# Mutating a nanobody against a putative viral tail protein

A tyrosine stands at the head of a loop on the target, a putative tail protein from a viral metagenome. With it, the site takes in a nearby helix and a largely nonpolar patch of strands.

Target sequence, possibly a single domain: MASTLAQIRAGIATRLRTITGLRAYPYPVDNIAEVPAVVVATLSGDFLPVYSGAGWSGEARLVLLTGEATSEESWAALDVFLQAQGASSINAAFDGDTSLGLTDVSASIIRFENAGRREVGDPPTFLVGADFILRIEQGG

Starting nanobody: EVQLVESGGGLVQAGGSLRLFCAASGFTVSGALMAWLRQAPGKRREWVALIETDGSTAYADSVKDRFTISRDNAKNTVSLQMNSLKPEDTAIYFCARILEAFRFLWGQGTQVTVSS

Co-folded model of the target and the binder:
Amino acid sequence: MASTLAQIRAGIATRLRTITGLRAYPYPVDNIAEVPAVVVATLSGDFLPVYSGAGWSGEARLVLLTGEATSEESWAALDVFLQAQGASSINAAFDGDTSLGLTDVSASIIRFENAGRREVGDPPTFLVGADFILRIEQGG
Amino acid sequence: EVQLVESGGGLVQAGGSLRLFCAASGFTVSGALMAWLRQAPGKRREWVALIETDGSTAYADSVKDRFTISRDNAKNTVSLQMNSLKPEDTAIYFCARILEAFRFLWGQGTQVTVSS
């Protein structure tokens, strides 16, 4: 009974929703109505041929957006989300519970990247954000 | 050439059923994250259903248990079975391939109108 990709996405969103004031989307969206928000974007990895079943090992990219790039509040919020610990820490949301609510999954944030100003949408809007890379092991 | 073509829309009475189809060319649907979205008049486009590369599915709360997304890898199509239709389901329905967090490949859409 291997957890599916849809279940993994839902578990990720559930962990992120433990952060008050953060809207979590388990799938990419073509627009963001409210910030701060996080989108579970791409998943990538290898399907592992296992003796008694299939497993999955890889990464999920989480895209955080905190607000407009002209707002000092947006930049201050980014710094808080990037911290290793704290009530608003993206890392801490997974550090205390790595299971995603699933019996065969372990997940943890391994890095962030691209922190700062970014373009979002068409026409583009300039927002503040960062990508978080979540390492996922499923199986066993 | 990469293309998505939706079909199967139309007028249906409330409580009725309709099945939408999306034909893909230029890529294989089995290797892609595919979705249906919809846009009602005067509203923003919203997510409806999606199917992952492993075949697992997810639904918006408003359509859960009424709509079923499925995939036919041999025909390279994705479909949306819509049951127990309500007037609020009236919208243009778009088939999409999700490429990145904010990058989608869209079809032209198919109109679904549910009359009371």

Numbering runs sequentially along each chain, not by an antibody scheme. Every structure and binding outcome here is computed, and none has been measured.

Initially, the nanobody's CDR2 meets the target's helix at Leu5, Ala6 and Arg9 and rests on the loop's Tyr27. CDR3 covers the target's Pro28 to Asp30 and reaches the strands, while framework Arg45 forms a salt bridge with that aspartate. Each step mutates the best design so far, called the parent sequence.

## Step 1: Ser56Leu and Ala101Pro

Ser56 in CDR2 touches the target's Thr4 and hydrogen-bonds to its Ala6 backbone, while Ala101 in CDR3 touches target Val63. The Ser56Leu/Ala101Pro variant shows poorer predicted binding and is dropped.

Both new side chains find nonpolar partners, but the nanobody shifts, losing the Ser56 hydrogen bond and the Arg45 salt bridge. Those losses may outweigh the added packing.

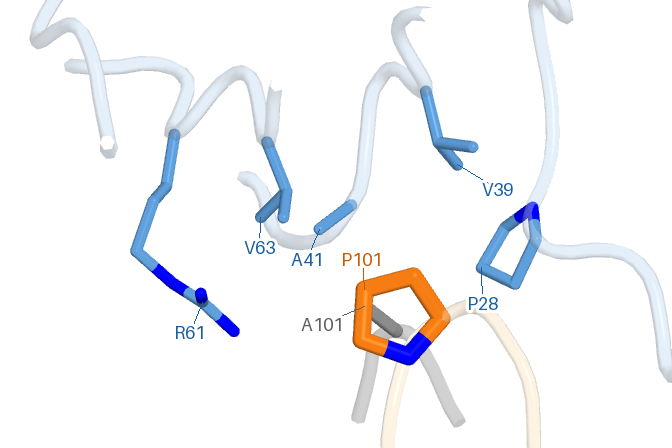
Ala101Pro near target Val39, Ala41 and Val63, with the old side chain gray, the new one orange and the target blue. Here and below, any dashes link polar atoms that lie close in one sampled model; some don't hold up in repeat predictions, and the text doesn't count them.

## Step 2: Phe102Ile and Phe104Ala

In CDR3, Phe102 lies against the target's Ile32, Val39, Leu65 and Val120, and Phe104 covers its Pro28 to Asp30. Compared with the parent sequence, the double mutant shows a large loss of predicted affinity and is discarded.

No reliable binding arrangement emerges. Removing both rings probably sacrifices too much nonpolar surface.

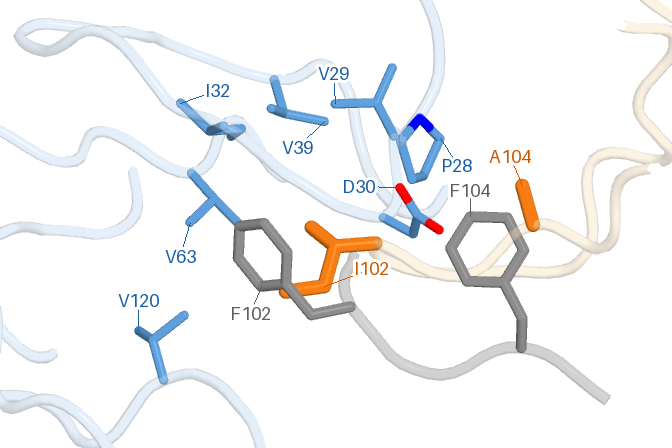
Phe102Ile and Phe104Ala with target Pro28, Asp30, Ile32 and Val120.

## Step 3: Thr53Lys and Ala101Met

Thr53 in CDR2 only grazes the target's Leu5, and Ala101 touches its Val63. With these mutations, the modelled interaction is undermined, so the parent stays.

Met101 reaches target Ile32, Val39 and Val63, but the neighboring Phe102 leaves Val39, and Lys53 finds no lasting partner. Crowding by methionine or a charge near the helix could be responsible.

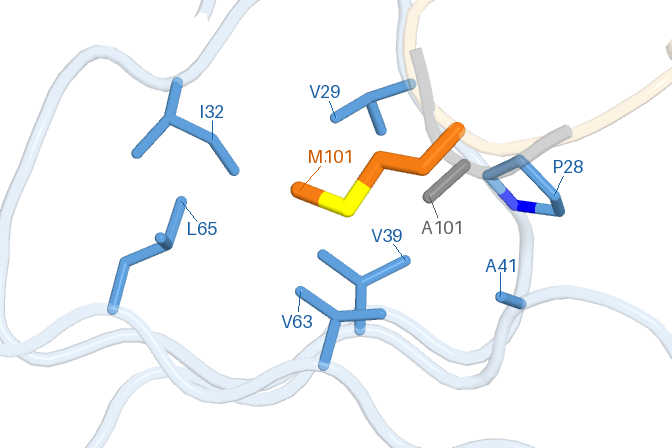
Ala101Met among target Ile32, Val39 and Val63.

## Step 4: Ala101Val

Ala101 offers the target's Val63 only a methyl group. The Ala101Val variant shows better predicted binding and becomes the parent sequence.

Val101 packs against target Pro28, Val39 and Ala41. Nearby, Glu100 gains a salt bridge to target Arg61, and Phe102 a backbone hydrogen bond to target Val29. A compact, branched side chain seems to fill this nonpolar patch and seat CDR3 better.

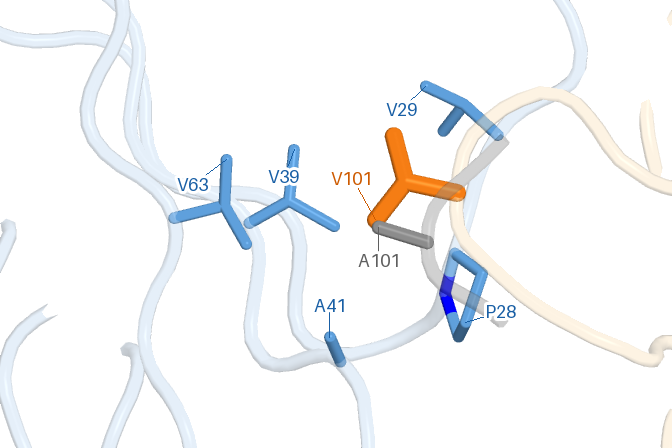
Ala101Val beside target Pro28, Val39 and Ala41.

## Step 5: Asp54Ile and Phe102Tyr

Asp54 in CDR2 hydrogen-bonds to the backbone of target Leu5, while Phe102 now contacts the target's Val29 to Ile32, Leu65 and Val120. Relative to the parent sequence, this mutant shows a steep drop in computed affinity and is set aside.

Its placement is uncertain. Isoleucine cannot make the aspartate's hydrogen bond, and tyrosine brings a hydroxyl into partly nonpolar surroundings, so either might be costly.

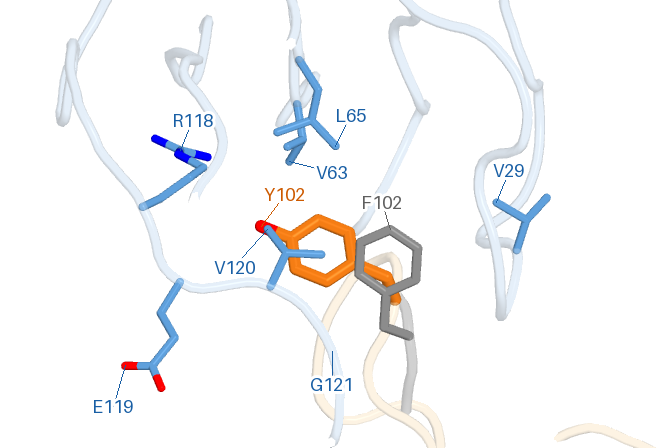
Phe102Tyr with target Val29, Leu65 and Val120.

## Step 6: Phe104Tyr

Phe104 rests on the target's Pro28, Val29 and Asp30. Due to Phe104Tyr, the predicted interaction is weakened, and phenylalanine stays.

Tyr104 keeps that packing and adds a hydrogen bond to the Pro28 backbone, so the contacts do not explain the decline.

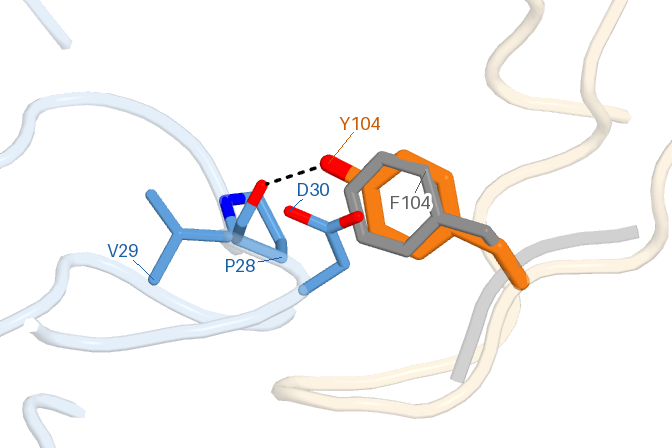
Phe104Tyr against target Pro28, Val29 and Asp30.

## Step 7: Leu33Glu and Phe102Leu

Leu33 in CDR1 brushes the target's Arg9 and Pro28, and Phe102 sits between the target's loop and strands. The Leu33Glu/Phe102Leu variant shows much poorer predicted binding and is not kept.

No dependable complex results. Burying a charge at the nanobody's position 33 may be unfavorable, but the leucine could also contribute.

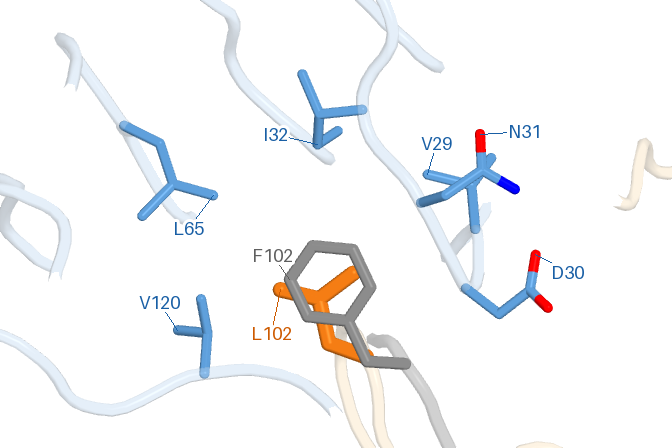
Phe102Leu with target Val29, Ile32, Leu65 and Val120.

## Step 8: Glu100Asp and Arg103Lys

In CDR3, Glu100 pairs with the target's Arg61, while Arg103 has no stable partner. In comparison to the parent sequence, the binder carrying both mutations shows a gain in predicted affinity and replaces it.

Asp100 keeps the salt bridge, and Lys103 remains unengaged. The shorter acid might lose less freedom on pairing, but the contacts reveal no cause, and neither mutation can be credited alone.

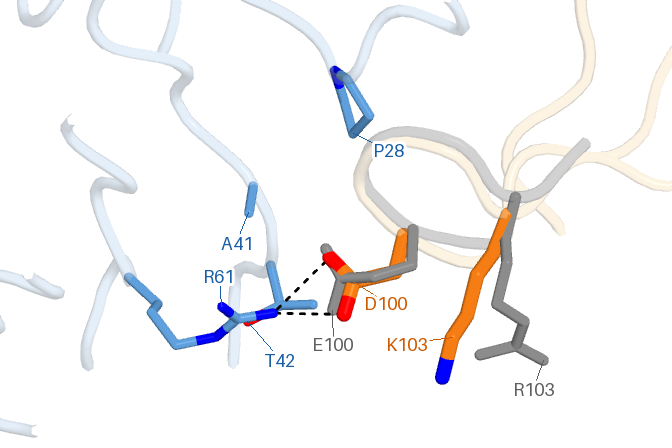
Glu100Asp and Arg103Lys with target Ala41, Thr42 and Arg61.

## Step 9: Asp54Tyr and Val101Ala

Asp54 bonds to the target's Leu5 backbone, and Val101 now touches its Val39, Ala41 and Val63. With these substitutions, the computed interaction is severely undermined, so the parent stands.

The nanobody cannot be placed with confidence. Undoing the helpful valine probably adds to any cost of replacing the aspartate.

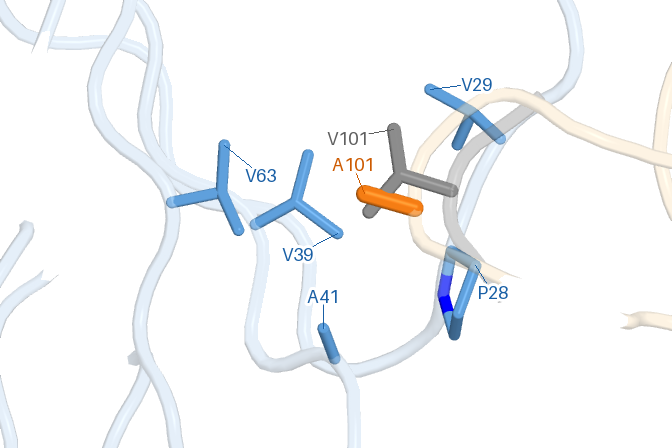
Val101Ala near target Val39, Ala41 and Val63.

## Step 10: Glu52Tyr

Glu52 in CDR2 touches the target's Leu5 and forms a salt bridge with its Arg9. The Glu52Tyr variant shows essentially unchanged predicted binding, and glutamate is retained.

Tyr52 lies on target Leu5, Ala6 and Arg9, while framework Trp47 gains a hydrogen bond to target Tyr27. These contacts apparently make up for the lost charge pair.

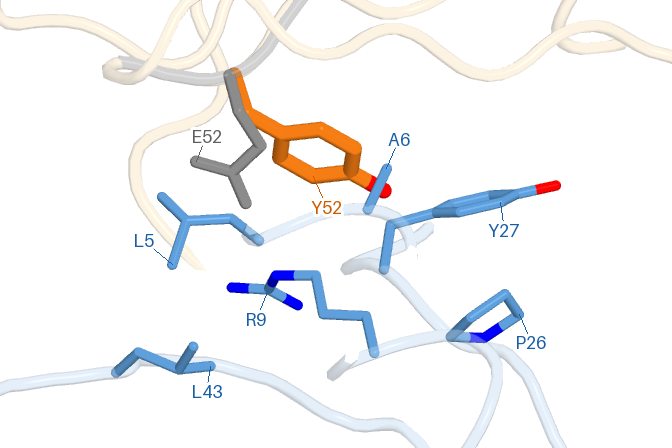
Glu52Tyr beside target Leu5, Ala6, Arg9 and Tyr27.

## Step 11: Asp54Phe and Phe102Leu

Asp54 holds the target's Leu5 backbone, and Phe102 spans from its loop to Leu65 and Val120. Against the parent sequence, this mutant shows a large loss of modelled affinity and is rejected.

Phe54 packs on target Leu5, Leu43, Ser44 and Trp56, but the hydrogen bonds from the nanobody's positions 54 and 56 to the helix vanish. Leu102 also lacks the backbone bond to target Val29. Extra nonpolar contact seems a poor substitute for these bonds.

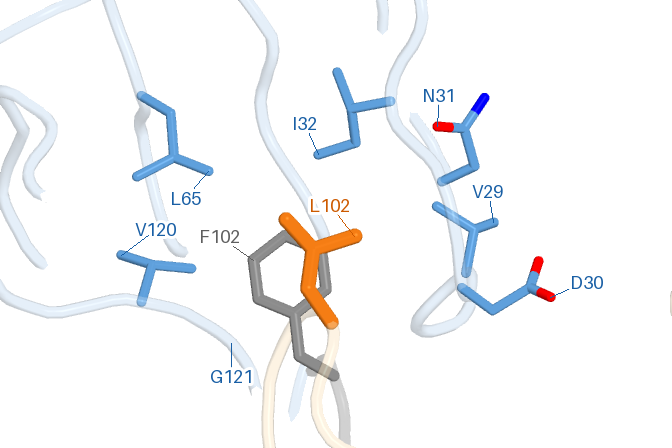
Phe102Leu near target Asp30, Asn31, Ile32 and Val120.

## Step 12: Thr53Ile and Phe102Met

Thr53 just skims the target's Leu5, while Phe102 packs broadly and bonds through its backbone to target Val29. Due to Thr53Ile and Phe102Met together, the predicted interaction is reinforced, and both enter the parent sequence.

Ile53 packs on target Leu5. Met102 gives up target Ile32 and Leu65, but keeps the Val29 bond and adds a backbone bond to target Asp122. Isoleucine's nonpolar bulk, methionine's flexibility or both may account for the gain.

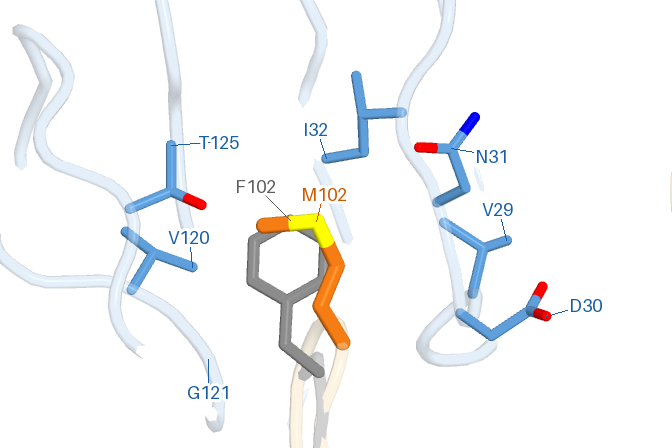
Phe102Met with target Val29, Asp30, Asn31 and Val120.

## Step 13: Phe104Tyr

In the updated parent, Phe104 still covers the target's Pro28 to Asp30. This time the Phe104Tyr variant shows about the same predicted binding, and it is not adopted.

The hydrogen bond to the target's Pro28 backbone reappears, again without benefit, perhaps because it merely replaces bonds to water. A mutation's effect can depend on the sequence around it.

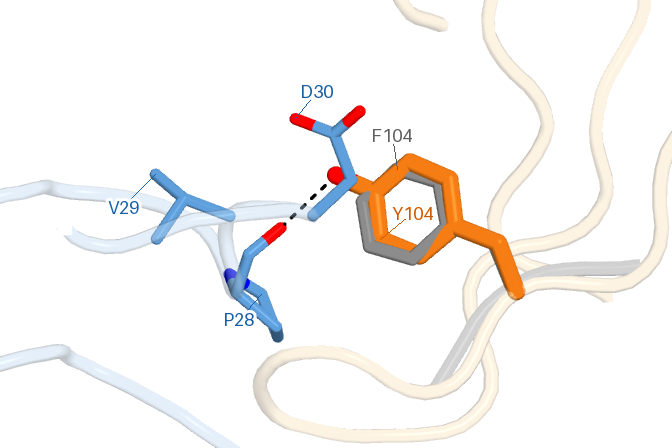
Phe104Tyr over target Pro28, Val29 and Asp30.

## Step 14: Asp54Ser and Ile98Val

Asp54 engages the target's Leu5, and Ile98 in CDR3 packs on its Pro28. Compared with the parent sequence, the binder carrying both mutations shows a sharp fall in predicted affinity and is discarded.

No trustworthy arrangement is found. Both side chains are shortened and may no longer reach their partners.

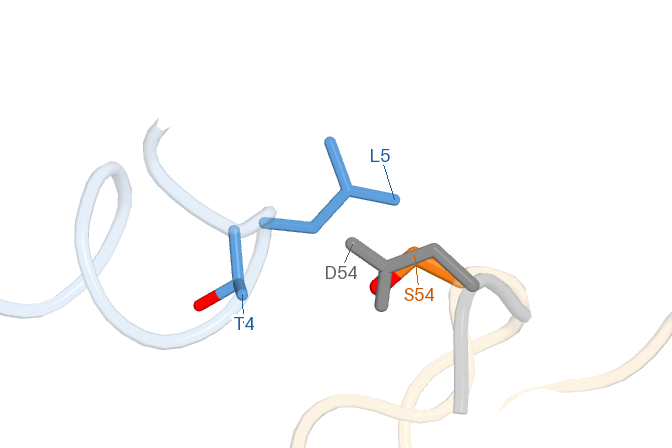
Asp54Ser near target Thr4 and Leu5, with the variant laid onto the earlier design's pose.

## Step 15: Leu50Ile

Leu50 in CDR2 rests on the target's Tyr27. Due to Leu50Ile, the modelled interaction is strengthened, and the mutation is carried forward.

Ile50 touches the same tyrosine, so no new partner explains the gain. Branching closer to the backbone may fit the ring more snugly.

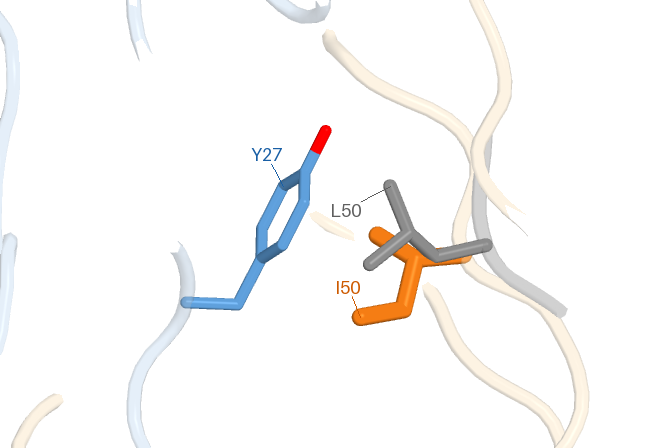
Leu50Ile against target Tyr27.

## Step 16: Asp54Asn

Asp54 both packs on the target's Leu5 and hydrogen-bonds to its backbone. The Asp54Asn variant shows far poorer predicted binding, so aspartate stays.

Asn54 still touches the leucine but loses the bond. Ile53 also loses that leucine, and Ser56 its bond to target Ala6. Leu5 begins a helix, where free backbone NH groups favor a negative charge. A neutral amide of similar size probably caps the helix poorly, an explanation that fits every replacement tried here.

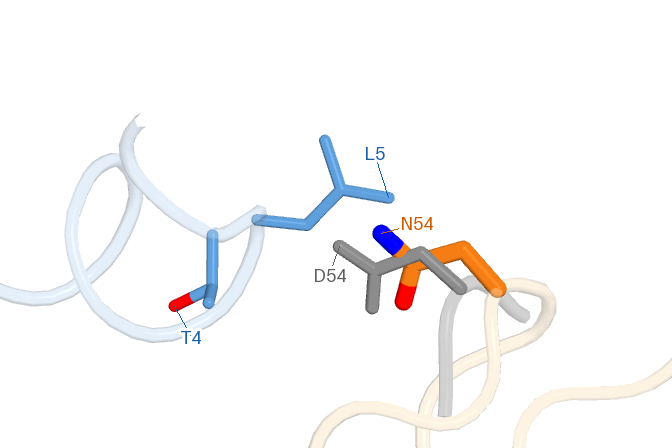
Asp54Asn beside target Thr4 and Leu5.

## The resulting nanobody

The best design carries Leu50Ile, Thr53Ile, Glu100Asp, Ala101Val, Phe102Met and Arg103Lys. Its interface is modelled with confidence, and it is predicted to bind far better than the starting nanobody.

Final sequence: EVQLVESGGGLVQAGGSLRLFCAASGFTVSGALMAWLRQAPGKRREWVAIIEIDGSTAYADSVKDRFTISRDNAKNTVSLQMNSLKPEDTAIYFCARILDVMKFLWGQGTQVTVSS

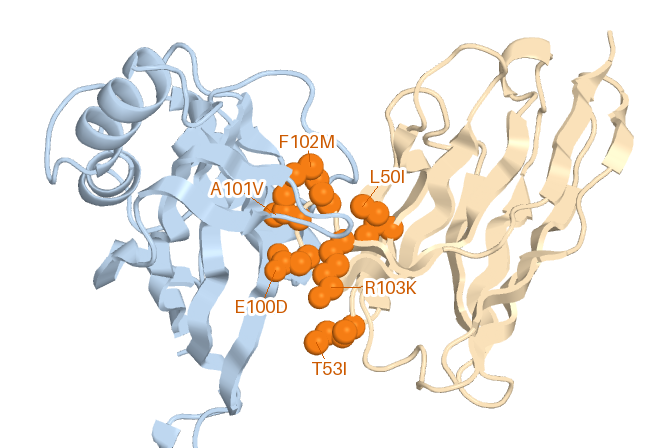
The whole final complex, with the target pale blue, the nanobody pale orange and side chains that differ from the start as orange spheres.

## What this target wants from a binder

At the target's helix, the predictions favor Asp54 and Ser56 bonding to the backbone, with Ile53 against target Leu5. Position 52 accepts glutamate or tyrosine. On the target's Tyr27, they prefer isoleucine to leucine at position 50.

In CDR3, they favor a compact nonpolar Val101 on the strands and an acid at position 100 facing target Arg61. Ile98 and Phe104 cover the target's loop, and framework Arg45 pairs with its Asp30. Met102, favored alongside Ile53, links by its backbone to target Val29 and Asp122.

Above all, the predictions argue against replacing Asp54. A hydroxyl at position 104 brings no gain. Isoleucine, leucine and tyrosine at position 102, like charges at 33 and 53, warrant caution, although each was tried only alongside another mutation.